# Editing a nanobody against a MobA/VirD2-like nuclease domain

The target is a MobA/VirD2-like nuclease domain-containing protein from Pseudomonadota.

Target sequence: MIIIASQRGGAAKLAAHLLNDRDNDHVELHEVSGFLSDTLDGALQEARAQSMGTRCDQYLFSVSLNPPETEKVDISVFEQAISRIEERMHLQDQPRVIVFHEKEGRRHAHCVWSRIDTKAMKAVNLPV

Starting nanobody, numbered sequentially along the chain: QVQLQESGGGLVQAGGSLRLSCAASGYTRGIKLMGWYRQAPGKEREFVAAITWDGTTTYADSVKGRFTISRDNAKNTVYLQMNSLKPEDTAVYYCAAAMREGKGLRYWGQGTQVTVSS

Predicted starting complex, target first:
């Protein structure tokens, strides 16, 4: 499984990108956790709003999980991988969204966490 | 489960003020944060403000400096003080609560109409 990660801002642009997929048969909002909103755009808008109480411009941590095209991967495998990334990056207490993209039964996942620790009102520093 | 009851909506002139209340009942110990969304006719639901259990507040840019969210933990009630209201603040205001457990689990109120006349 190929994993691509980045720290970024641009909540509205990312939301539009994740929902707009010219090469997929299906886009599914799988989870919105820790946000008040139940939509992708609303959740990422909340993360942006939280970041404005901090100096953090790159307030999102975005990960894509891409299995080889020859494999069909169960949702539970994606969820386990996301949980391991979450633990390694110290993001267990952070809000997140999970989006699945499918084409011909092949699935890849996107997970986006807020990097803003609202208790401390500062960014979570991610190990690299 | 959690039930949310909004109150305080109504008709107000531009430049005026309203205070919304949202009372939570049921399993309130499981609430991580509460807040407000709004939806104007023909528009997407828009984040307004949120407050965590420990009092940390977050605001959308469009309301910052005019709206204040607060919480009375003893009453499990969240308030939205809306000052310097503008016609573009006209919307149905929804209270919401996000739970500590059950990722994706949240509750919504039925909404209260706020109308700001010019």
């Amino acid at each position: 499984m190929i994993i691509i990660a980045s720290q970024r801002g641009g909540a509205a642009k990312l939301a539009a990108h994740l929902l707009n997929d010219r090469d997929n048969d299906h886009v599914e909002l799988h989870e919105v956790s820790g946000f008040l909103s139940d939509t992708l755009d609303g959740a990422l808008q909340e993360a942006r709003a939280q970041s404005m109480g901090t100096r953090c411009d790159q307030y999102l941590f975005s990960v894509s999980l891409n299995p080889p095209e020859t494999e069909k991967v169960d949702i539970s495998v994606f969820e386990q991988a996301i949980s391991r990334i979450e633990e390694r990056m110290h993001l267990q207490d952070q809000p997140r969204v999970i989006v699945f993209h499918e084409k011909e039964g092949r699935r890849h996942a996107h997970c986006v966490w807020s990097r803003i620790d609202t208790k401390a009102m500062k960014a979570v520093n991610l190990p690299v | 489960q959690v039930q949310l009851q909004e109150s305080g909506g109504g008709l107000v002139q531009a430049g005026g003020s309203l205070r919304l209340s949202c009372a939570a009942s049921g399993y309130t110990r499981g609430i991580k944060l509460m807040g407000w969304y709004r939806q104007a006719p023909g528009k997407e639901r828009e984040f307004v403000a949120a407050i965590t259990w420990d009092g940390t507040t977050t605001y959308a840019d469009s309301v910052k400096g005019r709206f204040t969210i607060s919480r009375d933990n003893a009453k499990n009630t969240v308030y939205l003080q809306m000052n310097s209201l503008k016609p573009e603040d006209t919307a149905v205001y929804y209270c919401a609560a996000a739970m500590r457990e059950g990722k994706g689990l949240r509750y919504w109120g039925q909404g209260t109409q706020v109308t700001v006349s010019s």

Every structure and binding change here is a computational prediction, unconfirmed by measurement.

## CDR2 and CDR3

Is A50D/A96K predicted to be a better binder than the starting sequence, a worse one, or equivalent?

Result: A worse binder. Neither version settles into a reliable pose, so contacts cannot explain the drop. The start remains the parent sequence, the best design so far.

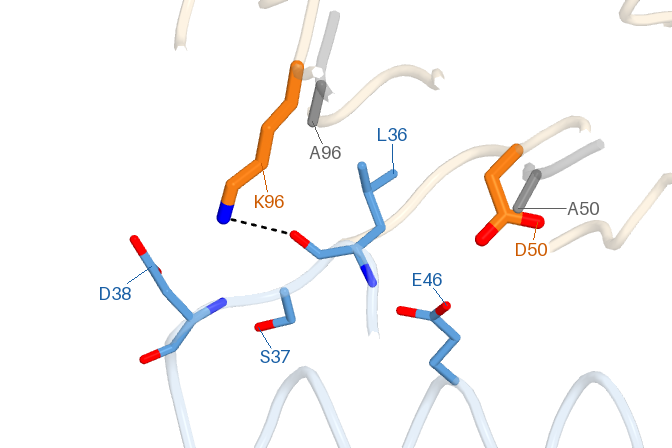
A50D/A96K near target L36, S37, D38 and E46, with old side chains gray, new ones orange and target residues blue. Only one of the repeated predictions is pictured each time, with dashes for its possible hydrogen bonds; some don't hold up in repeat predictions, and the text doesn't count them.

Will T52Y/T58F let the binder engage the target more strongly?

Result: Yes, more strongly in the prediction. A defined pose appears, with binder Y52 against target T118 and binder F58 against target A49, Q50, T118 and M121. Aromatic rings plausibly cover this surface better than small threonines. Both edits enter the parent sequence.

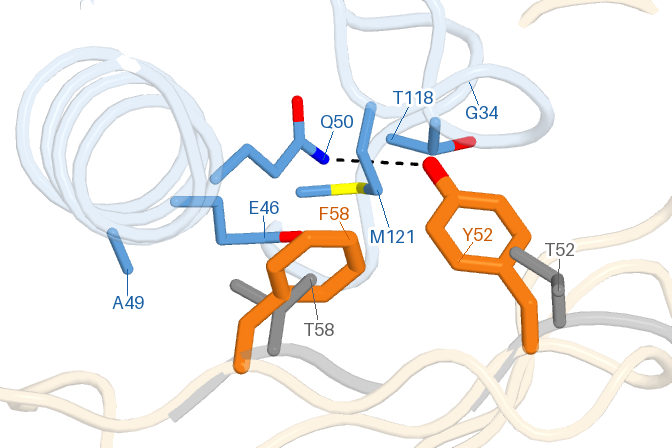
T52Y/T58F with target A49, Q50, T118 and M121.

Does W53S/K103R bind more tightly than the parent sequence?

Result: Yes, it is predicted to bind more tightly. Binder K103 lay against target S33. R103 keeps that contact, packs on target R96 despite their like charges, and forms salt bridges with target E31 and E86. Arginine's reach may explain the gain, though the edit is not tested alone. Binder position 53 makes no consistent contact either way. Both edits stay.

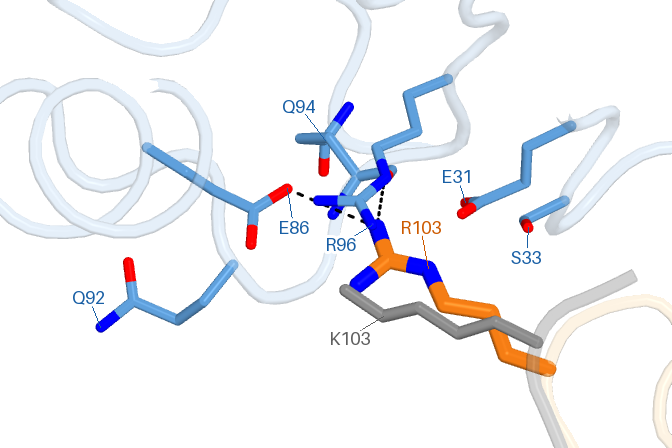
K103R with target E31, S33, E86 and R96.

Is Y52T/T56N a better binder, a worse one, or equivalent?

Result: A better binder, as modelled. Restoring threonine at binder position 52 gives up a hydrogen bond to target Q50 and most contact with T118. Binder N56 packs on target M121, as T56 did, and adds hydrogen bonds to the backbone of target T118 and K119. Its amide may suit that loop well enough to outweigh the loss. Both edits are kept.

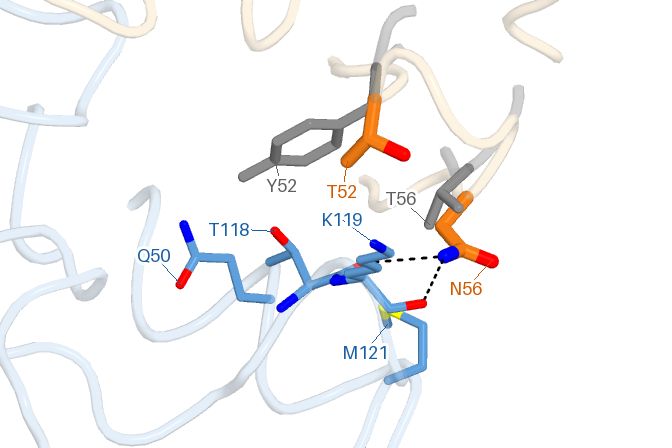
Y52T/T56N with target Q50, T118, K119 and M121.

## The CDR3 arginines

Will R103S/R106E strengthen the binder's hold?

Result: No, the predicted hold is weaker. Binder R103 bridged to target E86, while binder R106 hydrogen-bonded to the backbone of target V32, F35, L36 and S37. The pose now shifts, leaving S103 without a lasting contact and E106 against target M52. Glutamate cannot donate hydrogen bonds as arginine does, which probably contributes. The parent sequence stands.

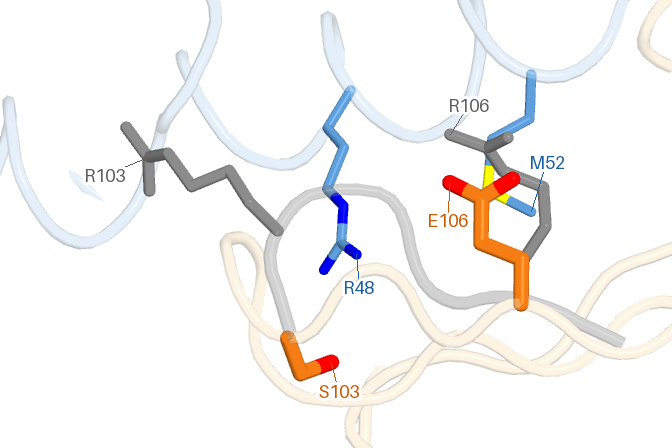
R103S/R106E near target R48 and M52, with the old binder laid onto the new pose.

## CDR2 and its neighboring loops

Does K32T/F58P bind more tightly than the parent sequence?

Result: No, far less tightly by prediction. Binder K32 only grazed the target, but binder F58 lay against target A49, Q50 and T118. The mutant has no dependable pose and is dropped. Proline removes the aromatic ring and may distort the backbone, making it the likelier cause.

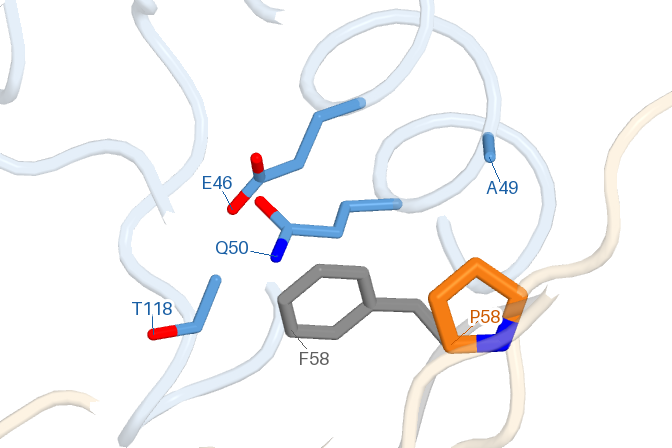
F58P with target E46, A49, Q50 and T118.

Is M34T/D54E a better binder, a worse one, or equivalent?

Result: Equivalent in the prediction. Binder position 34 brushes target L36 with either side chain, and both acids at binder position 54 rest against target K119. Neither edit is adopted.

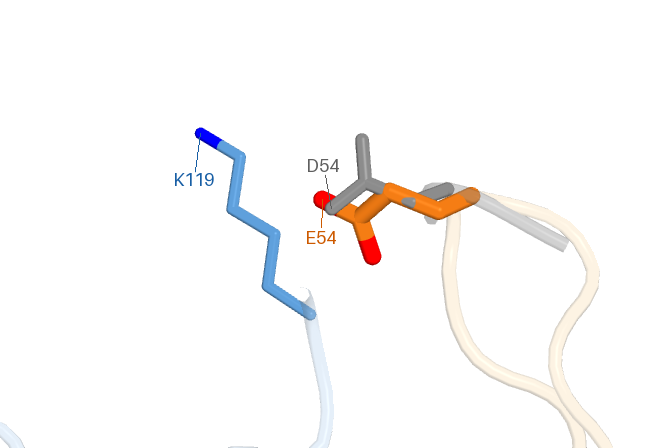
D54E beside target K119.

Will T57I/F58L let the binder engage more strongly?

Result: No, predicted binding is much weaker. Binder position 57 has no regular target contact before or after. L58 keeps target A49 and Q50 but loses T118, which F58 reached. Leucine may be too small to span the target's helix and loop, although an indirect effect of T57I remains possible. The mutant is set aside.

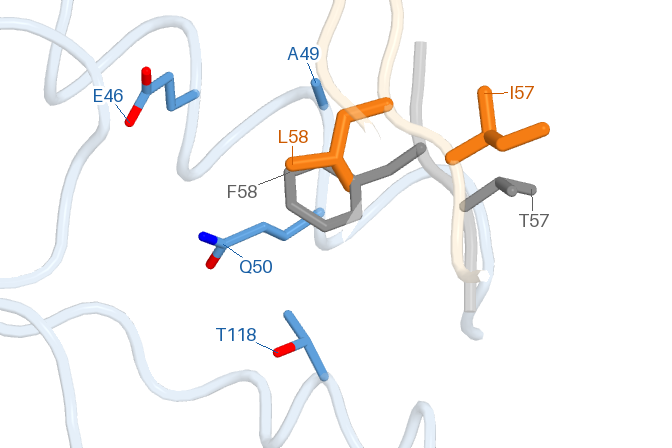
T57I/F58L with target E46, A49, Q50 and T118.

Does D54E/A98L bind more tightly than the parent sequence?

Result: Yes, the modelled binding is tighter. Binder A98 only skimmed target F35 and L36, whereas L98 packs against G34 and F35. Binder R103 also gains hydrogen bonds to the backbone of target G34 and L91, and binder F58 reaches target M121. Binder position 54 still rests on target K119 and made no evident difference alongside M34T, so leucine filling spare space is the likelier explanation. Both edits carry forward.

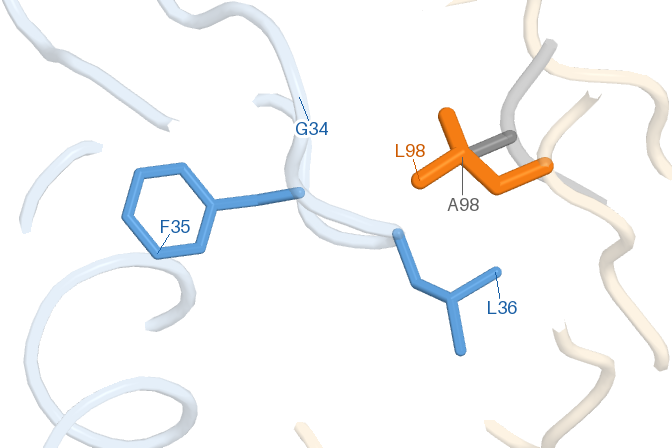
A98L with target G34, F35 and L36.

Is L33R/N56G a better binder, a worse one, or equivalent?

Result: A worse binder, by prediction. Binder R33 keeps leucine's packing on target L36 and adds a salt bridge to E46 and a hydrogen bond to T118. However, binder G56 loses asparagine's hold on the target's T118 backbone and M121, and binder R106 loses its hydrogen bond to target L36. Those losses may outweigh the gains. The parent sequence is retained.

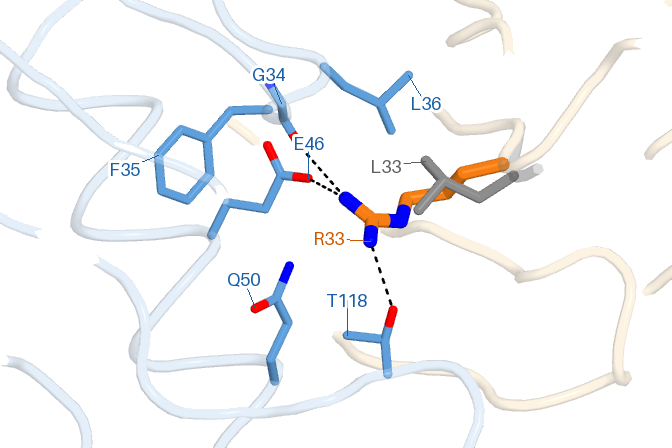
L33R with target L36, E46, Q50 and T118.

Will E54D/F58Y make the binder engage more strongly?

Result: No, about as strongly in the model. Binder D54 stays against target K119. Binder Y58 keeps phenylalanine's packing on target A49, Q50 and T118, and gains a hydrogen bond to Q50 while losing M121. Either ring appears to serve, and the parent sequence keeps E54 and F58.

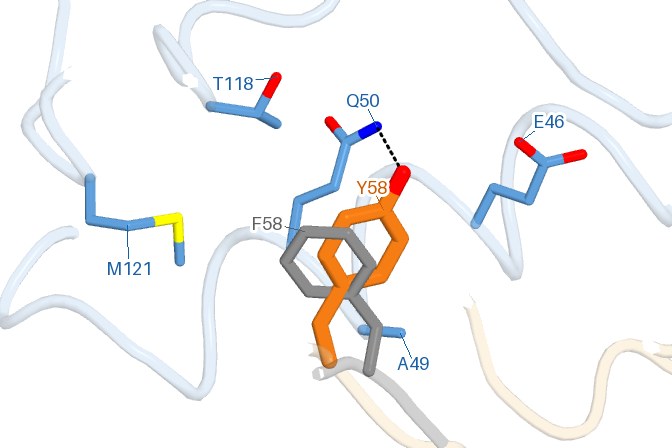
F58Y with target A49, Q50, T118 and M121.

## Around the target's L36 loop

Does R103T/R106W bind more tightly than the parent sequence?

Result: No, it is predicted to bind far less tightly. Binder R103 paired with target E86 and hydrogen-bonded to the backbone of L91, Q92 and Q94, while binder R106 gripped the backbone around target L36. No reliable pose survives. Threonine is short and tryptophan bulky, and neither offers arginine's charge or spread of donors, so either edit could be responsible. Both are discarded.

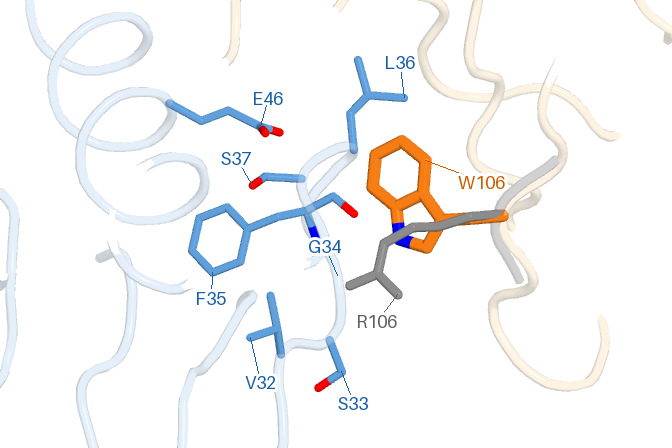
R106W near target V32 through S37, with the mutant laid onto the earlier design's pose.

Is L33T/Y59F a better binder, a worse one, or equivalent?

Result: Equivalent, as computed. Binder T33 only brushes target L36, where L33 packed, suggesting that this contact contributes little. Binder position 59 grazes target A49 with or without its hydroxyl. The parent sequence is unchanged.

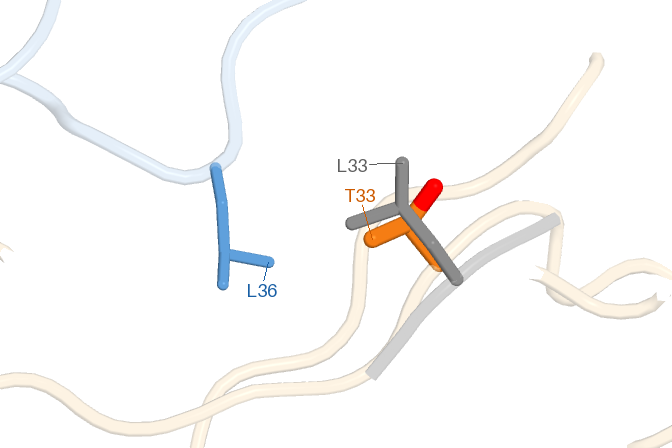
L33T beside target L36.

Will G35K/Y59I strengthen the binder's hold?

Result: No, the predicted hold is far weaker. Binder G35 and Y59 only lightly touched target L36 and A49, respectively, yet the mutant has no trustworthy pose. Those faint contacts do not explain the drop. Lysine may crowd the space glycine leaves, or losing the ring at 59 may unsettle the binder. Neither edit is kept.

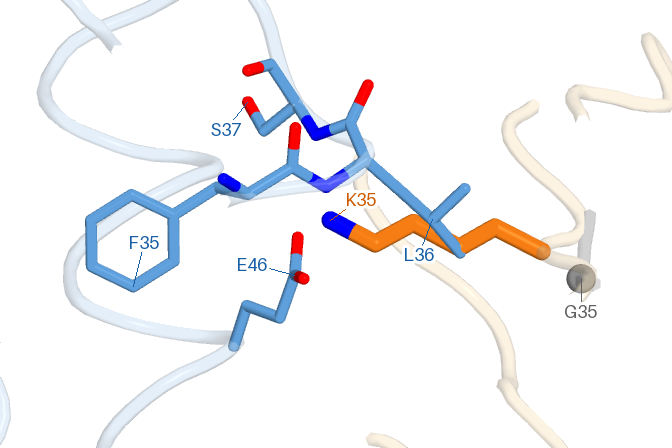
G35K near target F35, L36, S37 and E46, with the mutant laid onto the earlier design's pose.

Does L33M/E101G bind more tightly than the parent sequence?

Result: No, about as tightly in the prediction. Binder M33 trades leucine's packing on target L36 for glancing contacts with L36, E46, Q50 and T118. Binder position 101 has no persistent contact in either form. The parent sequence stays.

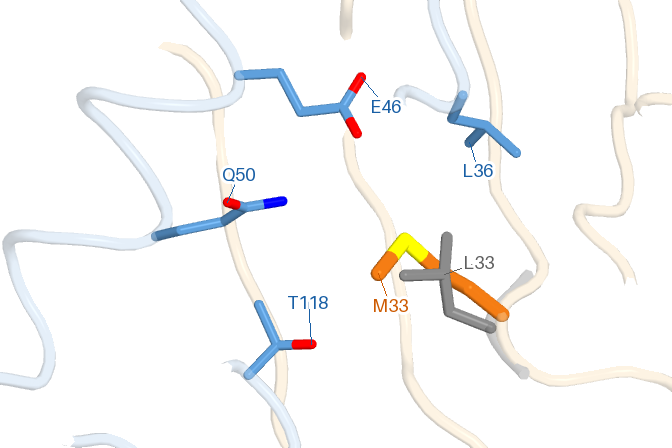
L33M with target L36, E46, Q50 and T118.

## The whole interface

The best design is the parent sequence established by D54E/A98L. It carries W53S/D54E/T56N/T58F/A98L/K103R relative to the start, has a confidently modelled interface and is predicted to bind far better.

Final sequence: QVQLQESGGGLVQAGGSLRLSCAASGYTRGIKLMGWYRQAPGKEREFVAAITSEGNTFYADSVKGRFTISRDNAKNTVYLQMNSLKPEDTAVYYCAALMREGRGLRYWGQGTQVTVSS

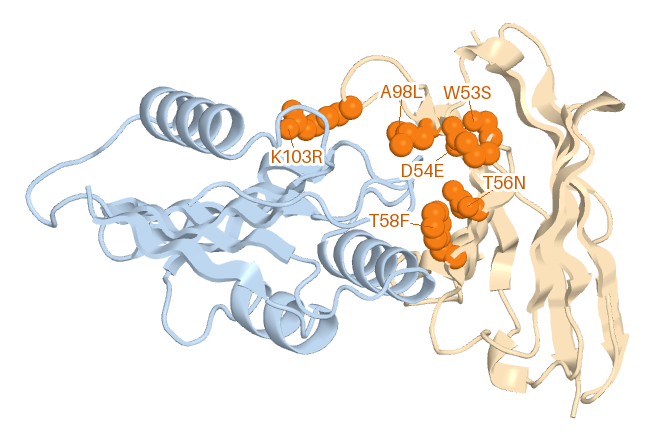
The final complex, with the target pale blue, the binder pale orange and side chains that differ from the start as orange spheres.

The predictions favor long, positive hydrogen-bond donors in CDR3. Binder R106 holds the target backbone at V32 and F35 through S37, while binder R103 reaches target E86 and the backbone around Q92. Beside them, a hydrophobic leucine at binder position 98 fits against target G34 and F35.

In CDR2, they favor phenylalanine or tyrosine at 58, spanning target A49, Q50 and T118, and asparagine at 56 to bond with the target's T118 backbone. Either acid serves at binder position 54, and binder position 33 tolerates threonine or methionine.

The binder's framework completes the modelled interface, though these positions go untested: Y37 hydrogen-bonds to target S37, G42 and E46, F47 packs on target E46 and A49, and R45 and D61 form salt bridges with target D38 and R48, respectively.

Since edits come in pairs, the cautions are inferences. The predictions argue against replacing both CDR3 arginines, removing the ring at binder position 58, shrinking N56 to glycine, or introducing A50D/A96K or G35K/Y59I.